Interviewer: What surface does the binder cover? The target is holo-[acyl-carrier-protein] synthase from a Verrucomicrobiales bacterium: MIVGTGLDIIDVERVRAIHQRWGDRFLSRFLGDAEKAYFCAAADPAPGIAARFAAKEAVSKALGTGIGGRVGWHDIEIANEPSGRPNVTLQAGALEVLQELGGRQVLISLSHSQGQAAAMAVIEG

The starting nanobody is: QVQLQESGGGLVQAGGSLRLSCAASGNDFGLNFMGWYRQAPGKEREFVAAITFTDSTNYADSVKGRFTISRDNAKNTVYLQMNSLKPEDTAVYYCASNYGDYWGQGTQVTVSS

Predicted structure:
């Protein structure tokens, strides 16, 4: 049963500009160390970084909270399986909200191209 | 490091409007996600609104449609436009950065019936 859905779309060039200016300080605002390491070898990391931002926004919307109250950026961790498939791990306030909703897992899908990155989230109960 | 200073609070009649401002010091304002929180006497602090570095916004259900968060990066300032105020909105309003890592001193908003 689906108990929540979320979607977010973000401008990649806005993310690229901020990342070029601030580097790791920017990434640390919303990514953990493992998440940051994923981008170290990328020739152009901006689309992937933007997709991660959009993914955390989408997850927070699927939880029904958005970011800022009970759910923070670091409550949501996105990693890639060896297959390349992204997965989501929730902790702290995000995990508590998931459990209150009767959710069992969060599924995400990411897409990006020049100009935009998008993410959707589905909470399955 | 961010230092935050709220202003614009005061006394207003129900149905009225106020605009809060939060001036941020420091040179990394563009990296911050900014938020407004409020605390009424004897109650826990509650989330009101947040804005990200990409200007996406989030609001508590109790204020949706009445309050608007915005920011001006040239002035390192975040705003909360509060319309259709109710007595239940009476509280000290706090500006916060980075999900509560840094807080302002607060500004009192009192909505009379």
């Amino acid at each position: 049963m689906i108990v929540g859905t979320g979607l977010d779309i973000i401008d990649v060039e806005r993310v690229r500009a901020i990342h070029q200016r601030w580097g790791d300080r920017f990434l640390s605002r919303f990514l953990g160390d493992a998440e940051k390491a994923y981008f170290c070898a990328a020739a152009d990391p901006a689309p992937g970084i933007a997709a991660r931002f959009a993914a955390k926004e989408a997850v927070s919307k699927a939880l029904g909270t958005g970011i800022g109250g009970r759910v923070g950026w670091h409550d949501i961790e996105i990693a890639n399986e060896p297959s390349g498939r992204p997965n989501v791990t929730l902790q702290a306030g995000a995990l508590e909200v998931l459990q209150e909703l009767g959710g069992r897992q969060v599924l995400i899908s990411l897409s990006h191209s020049q100009g935009q990155a998008a993410a959707m989230a589905v909470i399955e109960g | 490091q961010v230092q935050l200073q709220e202003s614009g609070g005061g006394l207003v009649q129900a149905g009225g409007s106020l605009r809060l401002s939060c001036a941020a010091s420091g040179n990394d304002f563009g990296l911050n996600f900014m938020g407004w929180y409020r605390q009424a006497p004897g109650k826990e602090r509650e989330f009101v609104a947040a804005i990200t570095f990409t200007d996406s916004t989030n609001y508590a259900d109790s204020v949706k449609g009445r309050f608007t968060i915005s920011r001006d990066n040239a002035k390192n300032t975040v705003y909360l436009q509060m319309n259709s105020l109710k007595p239940e909105d009476t509280a000290v309003y706090y500006c916060a950065s980075n999900y509560g890592d840094y807080w302002g001193q607060g500004t009192q908003v009192t909505v009379s019936s």

Designer: It covers a helical face of the target, where Ile18, Trp22, Phe26, Phe53 and Trp73 lie among the charged Arg14, Arg25, Arg29 and Glu57. It also reaches Ile10 on a strand and a glycine-rich loop that begins around Thr65. Numbering runs sequentially along each chain, with no antibody scheme. All the structures and outcomes here are computed, not measured.

Interviewer: Each trial is compared with the current lead, initially the starting design. What does tyrosine in place of the binder's Asn58 do?

Designer: Predicted affinity is lower. This CDR2 asparagine hydrogen-bonds to the backbone of the target's Thr65 and Ile67. Tyrosine bonds to Glu57 instead and rests against Lys61 and the loop, which apparently does not make up for the lost backbone bonds.

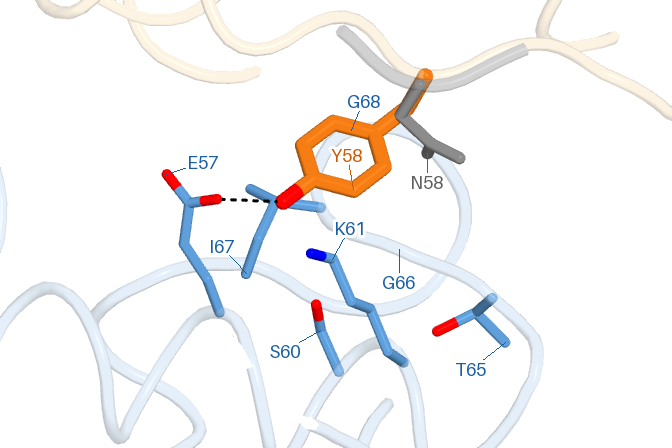
Tyrosine (orange) in place of Asn58 (gray), with target residues in blue, including Glu57, Lys61, Thr65 and Ile67. Here and below, any dashes link polar atoms that lie close in one sampled model; some don't hold up in repeat predictions, and the text doesn't count them.

Interviewer: And tyrosine in place of Leu31, in CDR1?

Designer: Predicted affinity is about the same, so leucine stays. Both side chains lie against the target's Trp22, Arg25 and Phe26. Tyrosine adds contact with Arg29 and a hydrogen bond to Arg25, but the binder's Asp28 stops packing against Arg25, so gain and loss may cancel.

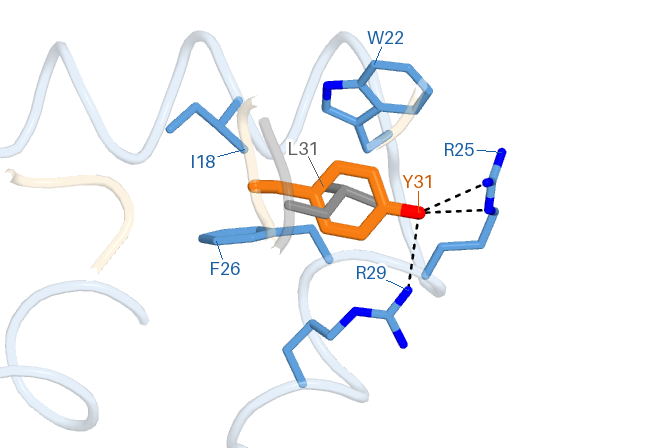
Tyrosine in place of Leu31, near the target's Trp22, Arg25, Phe26 and Arg29.

Interviewer: What about glutamate in place of Thr52, in CDR2?

Designer: That is expected to be a much weaker binder. Threonine sits against the target's Phe53. Glutamate hydrogen-bonds to Trp73, but brings its negative charge close to the target's Glu57, and repulsion is a likely cause.

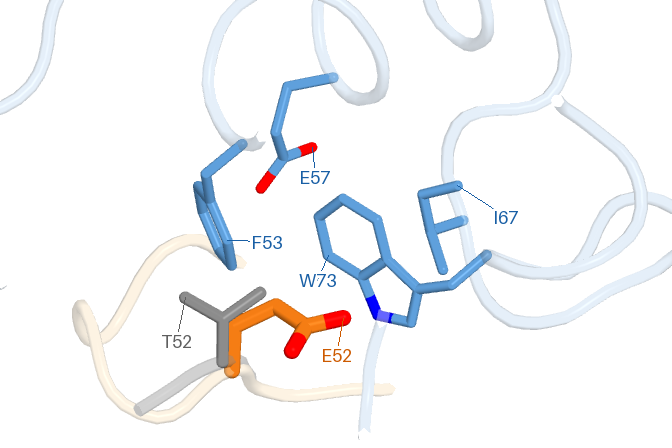
Glutamate in place of Thr52, near the target's Phe53, Glu57 and Trp73.

Interviewer: Isoleucine in place of Asn27, in CDR1?

Designer: It is less likely to bind, by the model. Asparagine only grazes the target's Trp22 and Arg25, and isoleucine makes no lasting contact. The binder's Thr52 also loses touch with the target's Phe53, but these changes offer no clear explanation.

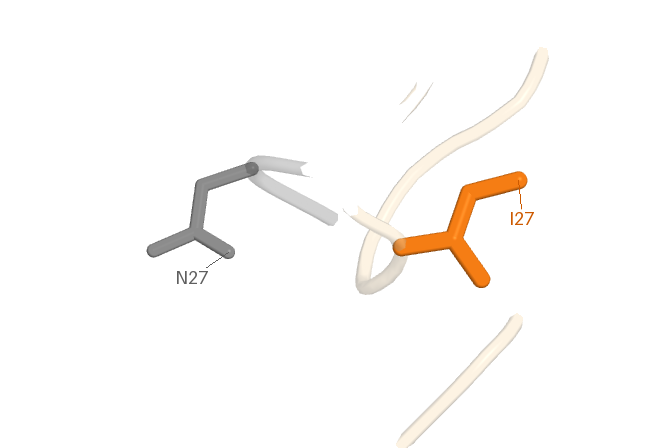
Isoleucine in place of Asn27, with the old binder laid onto the new pose and no target residue close enough to draw.

Interviewer: Suppose glutamate in place of Thr52 comes together with phenylalanine in place of Asn58?

Designer: The pair is far less likely to bind, by the model. No reliable pose emerges, so the new contacts are unknown. Phenylalanine's side chain cannot make asparagine's hydrogen bonds, and glutamate alone is already unfavorable, but phenylalanine's share cannot be separated out.

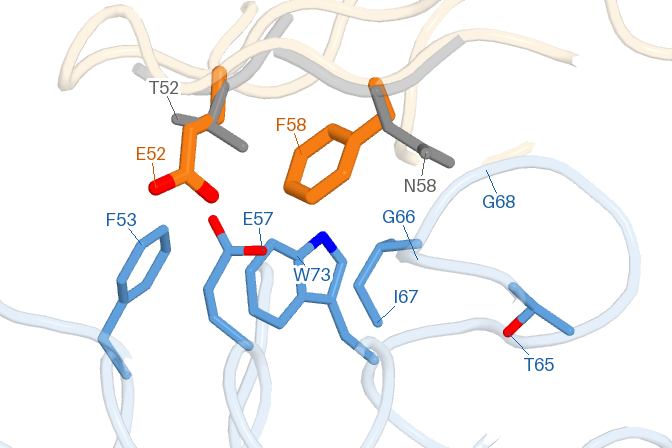
Glutamate in place of Thr52 and phenylalanine in place of Asn58, laid onto the earlier pose near the target's Phe53, Glu57 and Thr65 to Gly68.

Interviewer: What happens with methionine in place of Asn27?

Designer: Predicted affinity falls. Like isoleucine, methionine gives up asparagine's faint contact and finds no steady partner. Perhaps this fringe position suits a polar residue, though the contacts do not settle it.

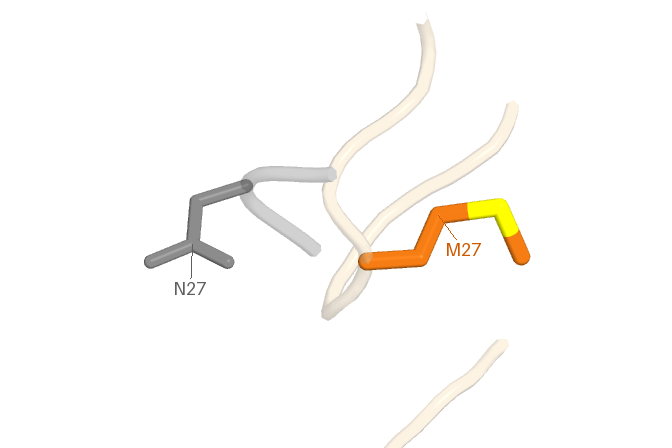
Methionine in place of Asn27, with the old binder laid onto the new pose and no target residue within drawing range.

Interviewer: And glutamine in place of Phe33, in CDR1?

Designer: The model makes binding much less likely. The phenyl ring lies against the target's Arg29 and Trp73. Glutamine keeps Trp73 and hydrogen-bonds to it, but loses Arg29, while the binder's Asn58 loses its bond to the target's Ile67. A broad, flat ring seems to suit these flat neighbors better than a flexible amide.

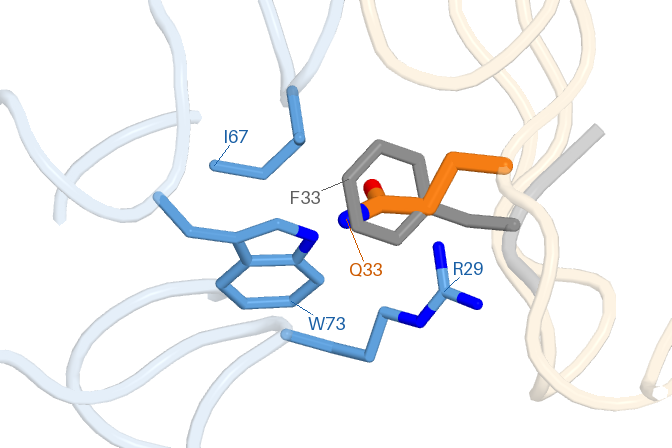
Glutamine in place of Phe33, near the target's Arg29, Ile67 and Trp73.

Interviewer: How does phenylalanine in place of Ser56 fare, in CDR2?

Designer: It is expected to be a weaker binder. Serine's hydroxyl hydrogen-bonds to the target's Glu57, whereas the ring merely leans on it. That probably leaves a charged group beside a nonpolar surface, deprived of a partner.

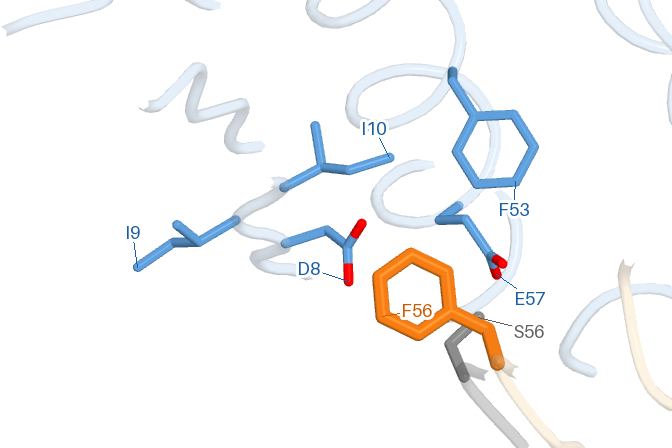
Phenylalanine in place of Ser56, near the target's Ile10, Phe53 and Glu57.

Interviewer: Threonine in place of Asn58?

Designer: Predicted affinity is lower. Threonine keeps the bond to the target's Ile67 backbone but not to Thr65. Elsewhere, the binder's Asp101 gains a salt bridge to the target's Arg29, and the binder's Thr54 loses its bond to the target's Arg14. Taken with tyrosine, this suggests that asparagine's amide is well placed to bridge the loop.

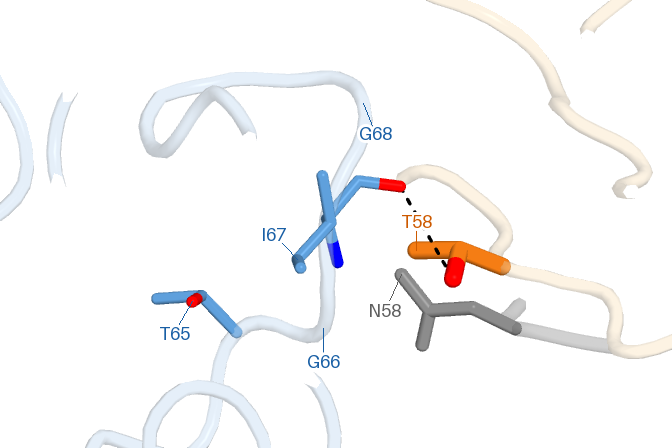
Threonine in place of Asn58, beside the target's loop from Thr65 to Gly68.

Interviewer: What about aspartate in place of Gly30, in CDR1?

Designer: This is expected to be a stronger binder, and it becomes the current lead. Glycine has no steady contact, while aspartate forms a salt bridge with the target's Arg21 and a hydrogen bond with Trp22. The binder's Asn98 also gains a hydrogen bond to the target's Arg29. A negative charge plausibly complements this arginine-rich stretch.

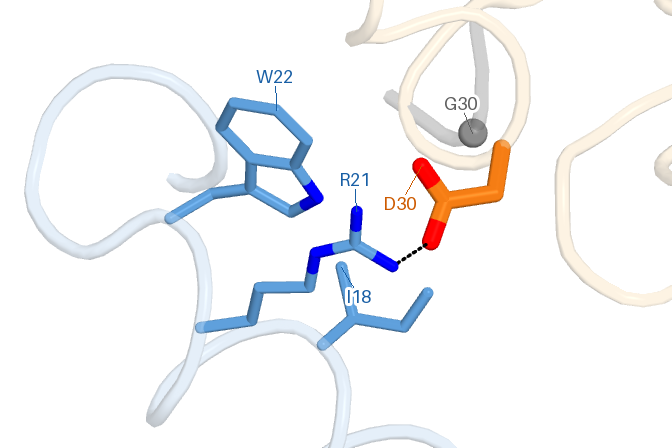
Aspartate in place of Gly30, near the target's Ile18, Arg21 and Trp22.

Interviewer: On that lead, what does histidine in place of the binder's Phe53 do?

Designer: It is less likely to bind, by the model. This CDR2 phenylalanine nestles among the target's Val15, Ile18, Phe26 and Phe53. Histidine loses Val15 and keeps the rest. A smaller, more polar ring is probably a poorer match for such greasy surroundings.

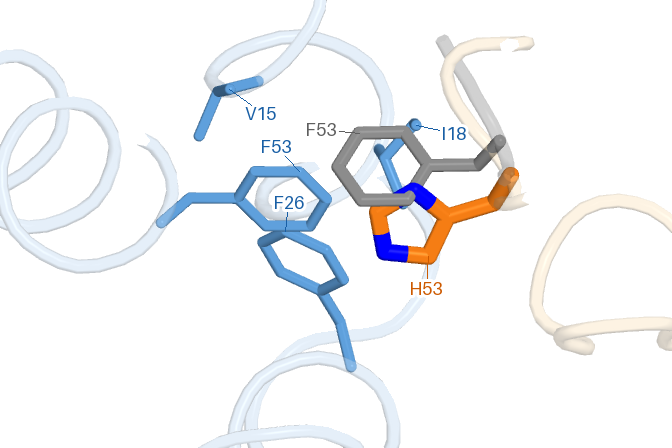
Histidine in place of the binder's Phe53, among the target's Val15, Ile18, Phe26 and Phe53.

Interviewer: And leucine in place of Phe33?

Designer: Predicted affinity drops. In this lead the ring touches the target's Arg29, Phe53 and Trp73, whereas leucine turns to Ile67 and Gly68. The binder's Asp30 and Asn98 also lose hydrogen bonds. Being hydrophobic is seemingly not enough here.

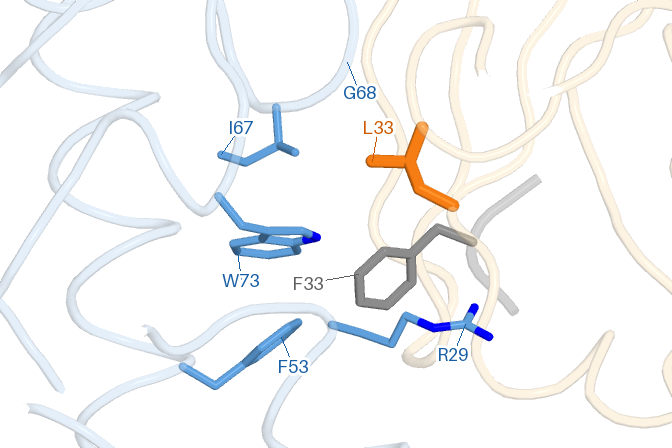
Leucine in place of Phe33, near the target's Arg29, Phe53, Ile67, Gly68 and Trp73.

Interviewer: Arginine in place of Gly100, in CDR3?

Designer: Predicted affinity is higher, so this becomes the current lead, with Asp30 retained. Glycine has no steady contact, and arginine only brushes the target's Gly69. Next door, the binder's Tyr99 leaves the target's Ile67, meets Val71 and bonds to the Gly69 backbone, while the binder's Leu31 loses some packing. Replacing a flexible glycine may reposition CDR3, but arginine's own contact explains little.

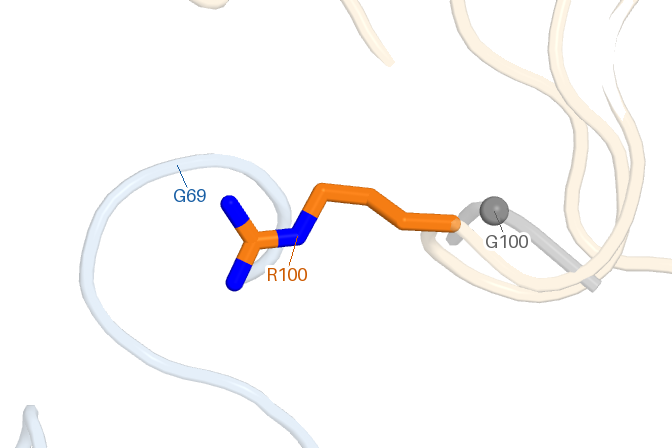
Arginine in place of Gly100, beside the target's Gly69.

Interviewer: What about valine in place of Phe29 together with leucine in place of Asn32, both in CDR1?

Designer: The pair is more likely to bind, by the model, and both substitutions join the current lead. Phe29 has no steady contact, and valine just skims the target's Trp22. Leucine trades asparagine's hydrogen bond to the target's Arg29 for packing against Ile18, Trp22 and Phe26. The salt bridges to the target's Arg25 and Arg29 pass from the binder's Asp28 to Asp30, and Asp28 makes a backbone hydrogen bond with Arg25. Covering more nonpolar surface may help, but neither substitution is tested alone, so the credit belongs to the pair.

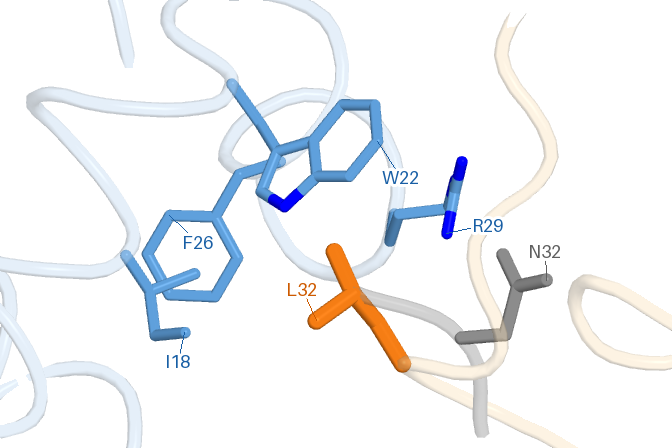
Leucine in place of Asn32, near the target's Ile18, Trp22, Phe26 and Arg29.

Interviewer: How does methionine in place of Phe33 fare?

Designer: It is expected to be a far weaker binder. The ring now touches the target's Phe26, Arg29, Phe53 and Trp73. Methionine keeps Arg29 and Trp73 and reaches Phe30, but loses Phe26 and Phe53. As with glutamine and leucine, the likely problem is that a nonaromatic chain cannot fill the space the same way.

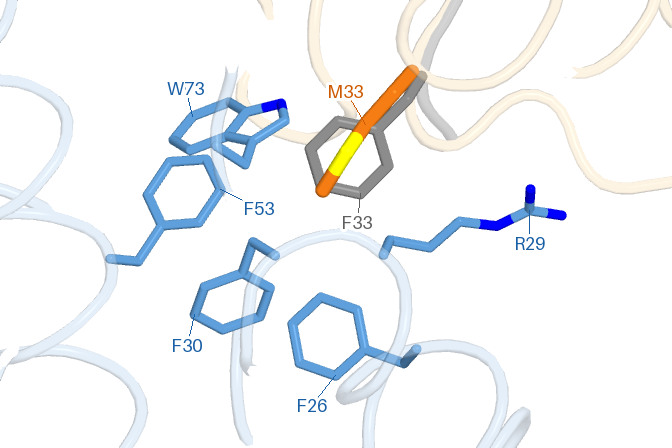
Methionine in place of Phe33, among the target's Phe26, Arg29, Phe30, Phe53 and Trp73.

Interviewer: Tyrosine in place of Ser56?

Designer: Predicted affinity is much lower. Serine's bond to the target's Glu57 disappears, and tyrosine lies against Lys61 and Gly66. CDR1 contacts shift too, with the binder's Asp30 losing the target's Arg25. Like phenylalanine, this bulky ring gives up a polar bond without replacing it, which may explain the result.

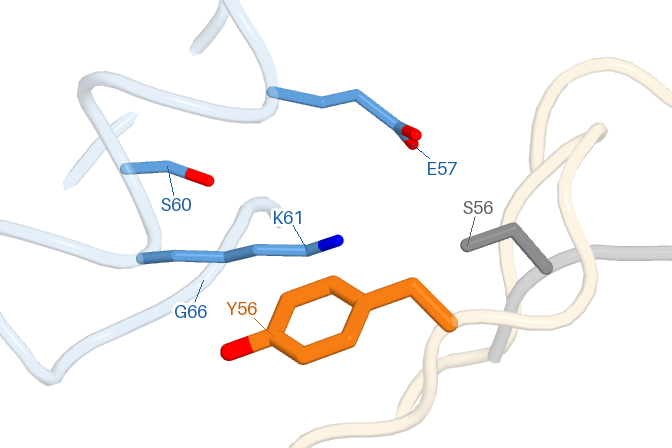
Tyrosine in place of Ser56, near the target's Glu57, Lys61 and Gly66.

Interviewer: And tyrosine in place of the binder's Phe53?

Designer: That is expected to be a weaker binder. Tyrosine keeps phenylalanine's contacts with the target's Val15, Ile18, Phe26 and Phe53 and adds a backbone bond with Arg14, but loses Ile10. Alongside histidine, it suggests that this pocket prefers a wholly nonpolar ring.

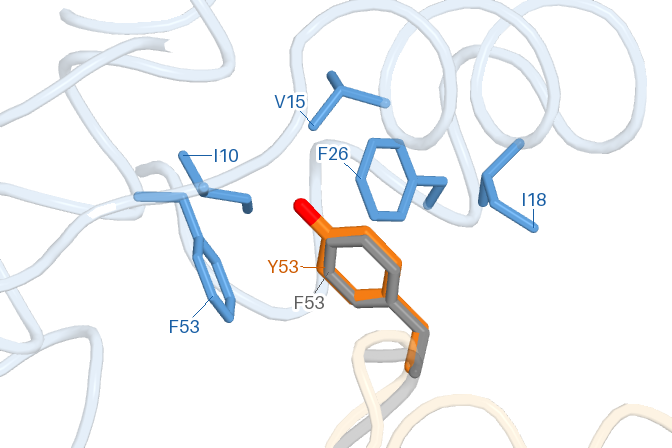
Tyrosine in place of the binder's Phe53, among the target's Ile10, Val15, Ile18, Phe26 and Phe53.

Interviewer: What does glutamate in place of Asp30 do?

Designer: Binding becomes less likely, by the model. Aspartate rests on the target's Trp22 and forms salt bridges with Arg25 and Arg29, while glutamate holds no steady contact. The binder's Arg71 also comes near the target's like-charged Arg14. The charge at position 30 is unchanged, so side-chain length appears to matter.

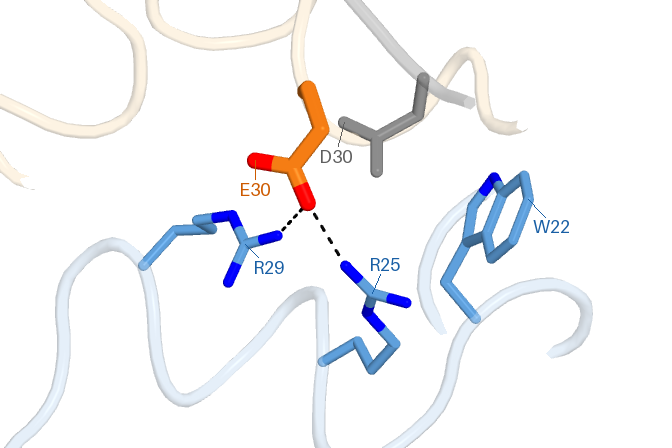
Glutamate in place of Asp30, near the target's Trp22, Arg25 and Arg29.

Interviewer: And lysine in place of Ser56?

Designer: Predicted affinity is essentially unchanged, and serine stays. Lysine gives up the bond to the target's Glu57 but forms a salt bridge with Asp8 and a hydrogen bond to the Ile9 backbone. Unlike the rings, it finds new polar partners, which probably offsets the loss.

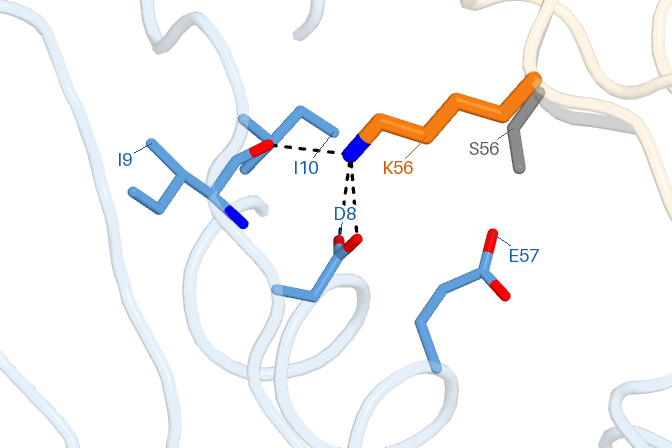
Lysine in place of Ser56, near the target's Asp8, Ile9 and Glu57.

Interviewer: Which design comes out best overall?

Designer: The one carrying valine in place of Phe29, aspartate in place of Gly30, leucine in place of Asn32 and arginine in place of Gly100. It is expected to be a much stronger binder than the start, and its modelled interface is confident, with Arg100 hydrogen-bonding to the target's Gly69 backbone. Its sequence is: QVQLQESGGGLVQAGGSLRLSCAASGNDVDLLFMGWYRQAPGKEREFVAAITFTDSTNYADSVKGRFTISRDNAKNTVYLQMNSLKPEDTAVYYCASNYRDYWGQGTQVTVSS

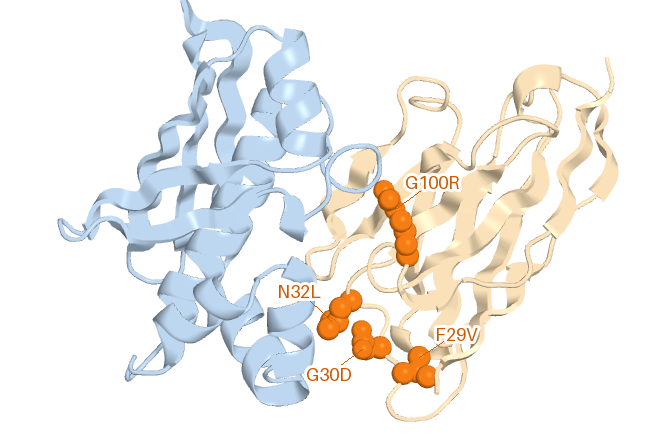
The whole final complex, with the target in pale blue, the binder in pale orange and side chains that differ from the start as orange spheres.

Interviewer: So what does this target want from a binder?

Designer: The predictions favor a nonpolar center with well-placed polar groups around it. At the center, that means phenylalanine at binder positions 33 and 53, against the target's aromatic and aliphatic cluster, with Leu32, adopted alongside Val29, covering the target's Ile18, Trp22 and Phe26.

Around it, they favor a short acidic side chain at binder position 30 facing the target's arginines, asparagine at 58 bridging the loop backbone, and a residue at 56 that finds a polar partner, as serine or lysine does. Arginine is preferred to glycine at 100, for less certain reasons.

They disfavor glutamate at binder position 52 near the target's Glu57, aromatic bulk at 56, polar rings at 53, nonaromatic chains at 33, a longer acid at 30 and hydrophobic replacements at 27.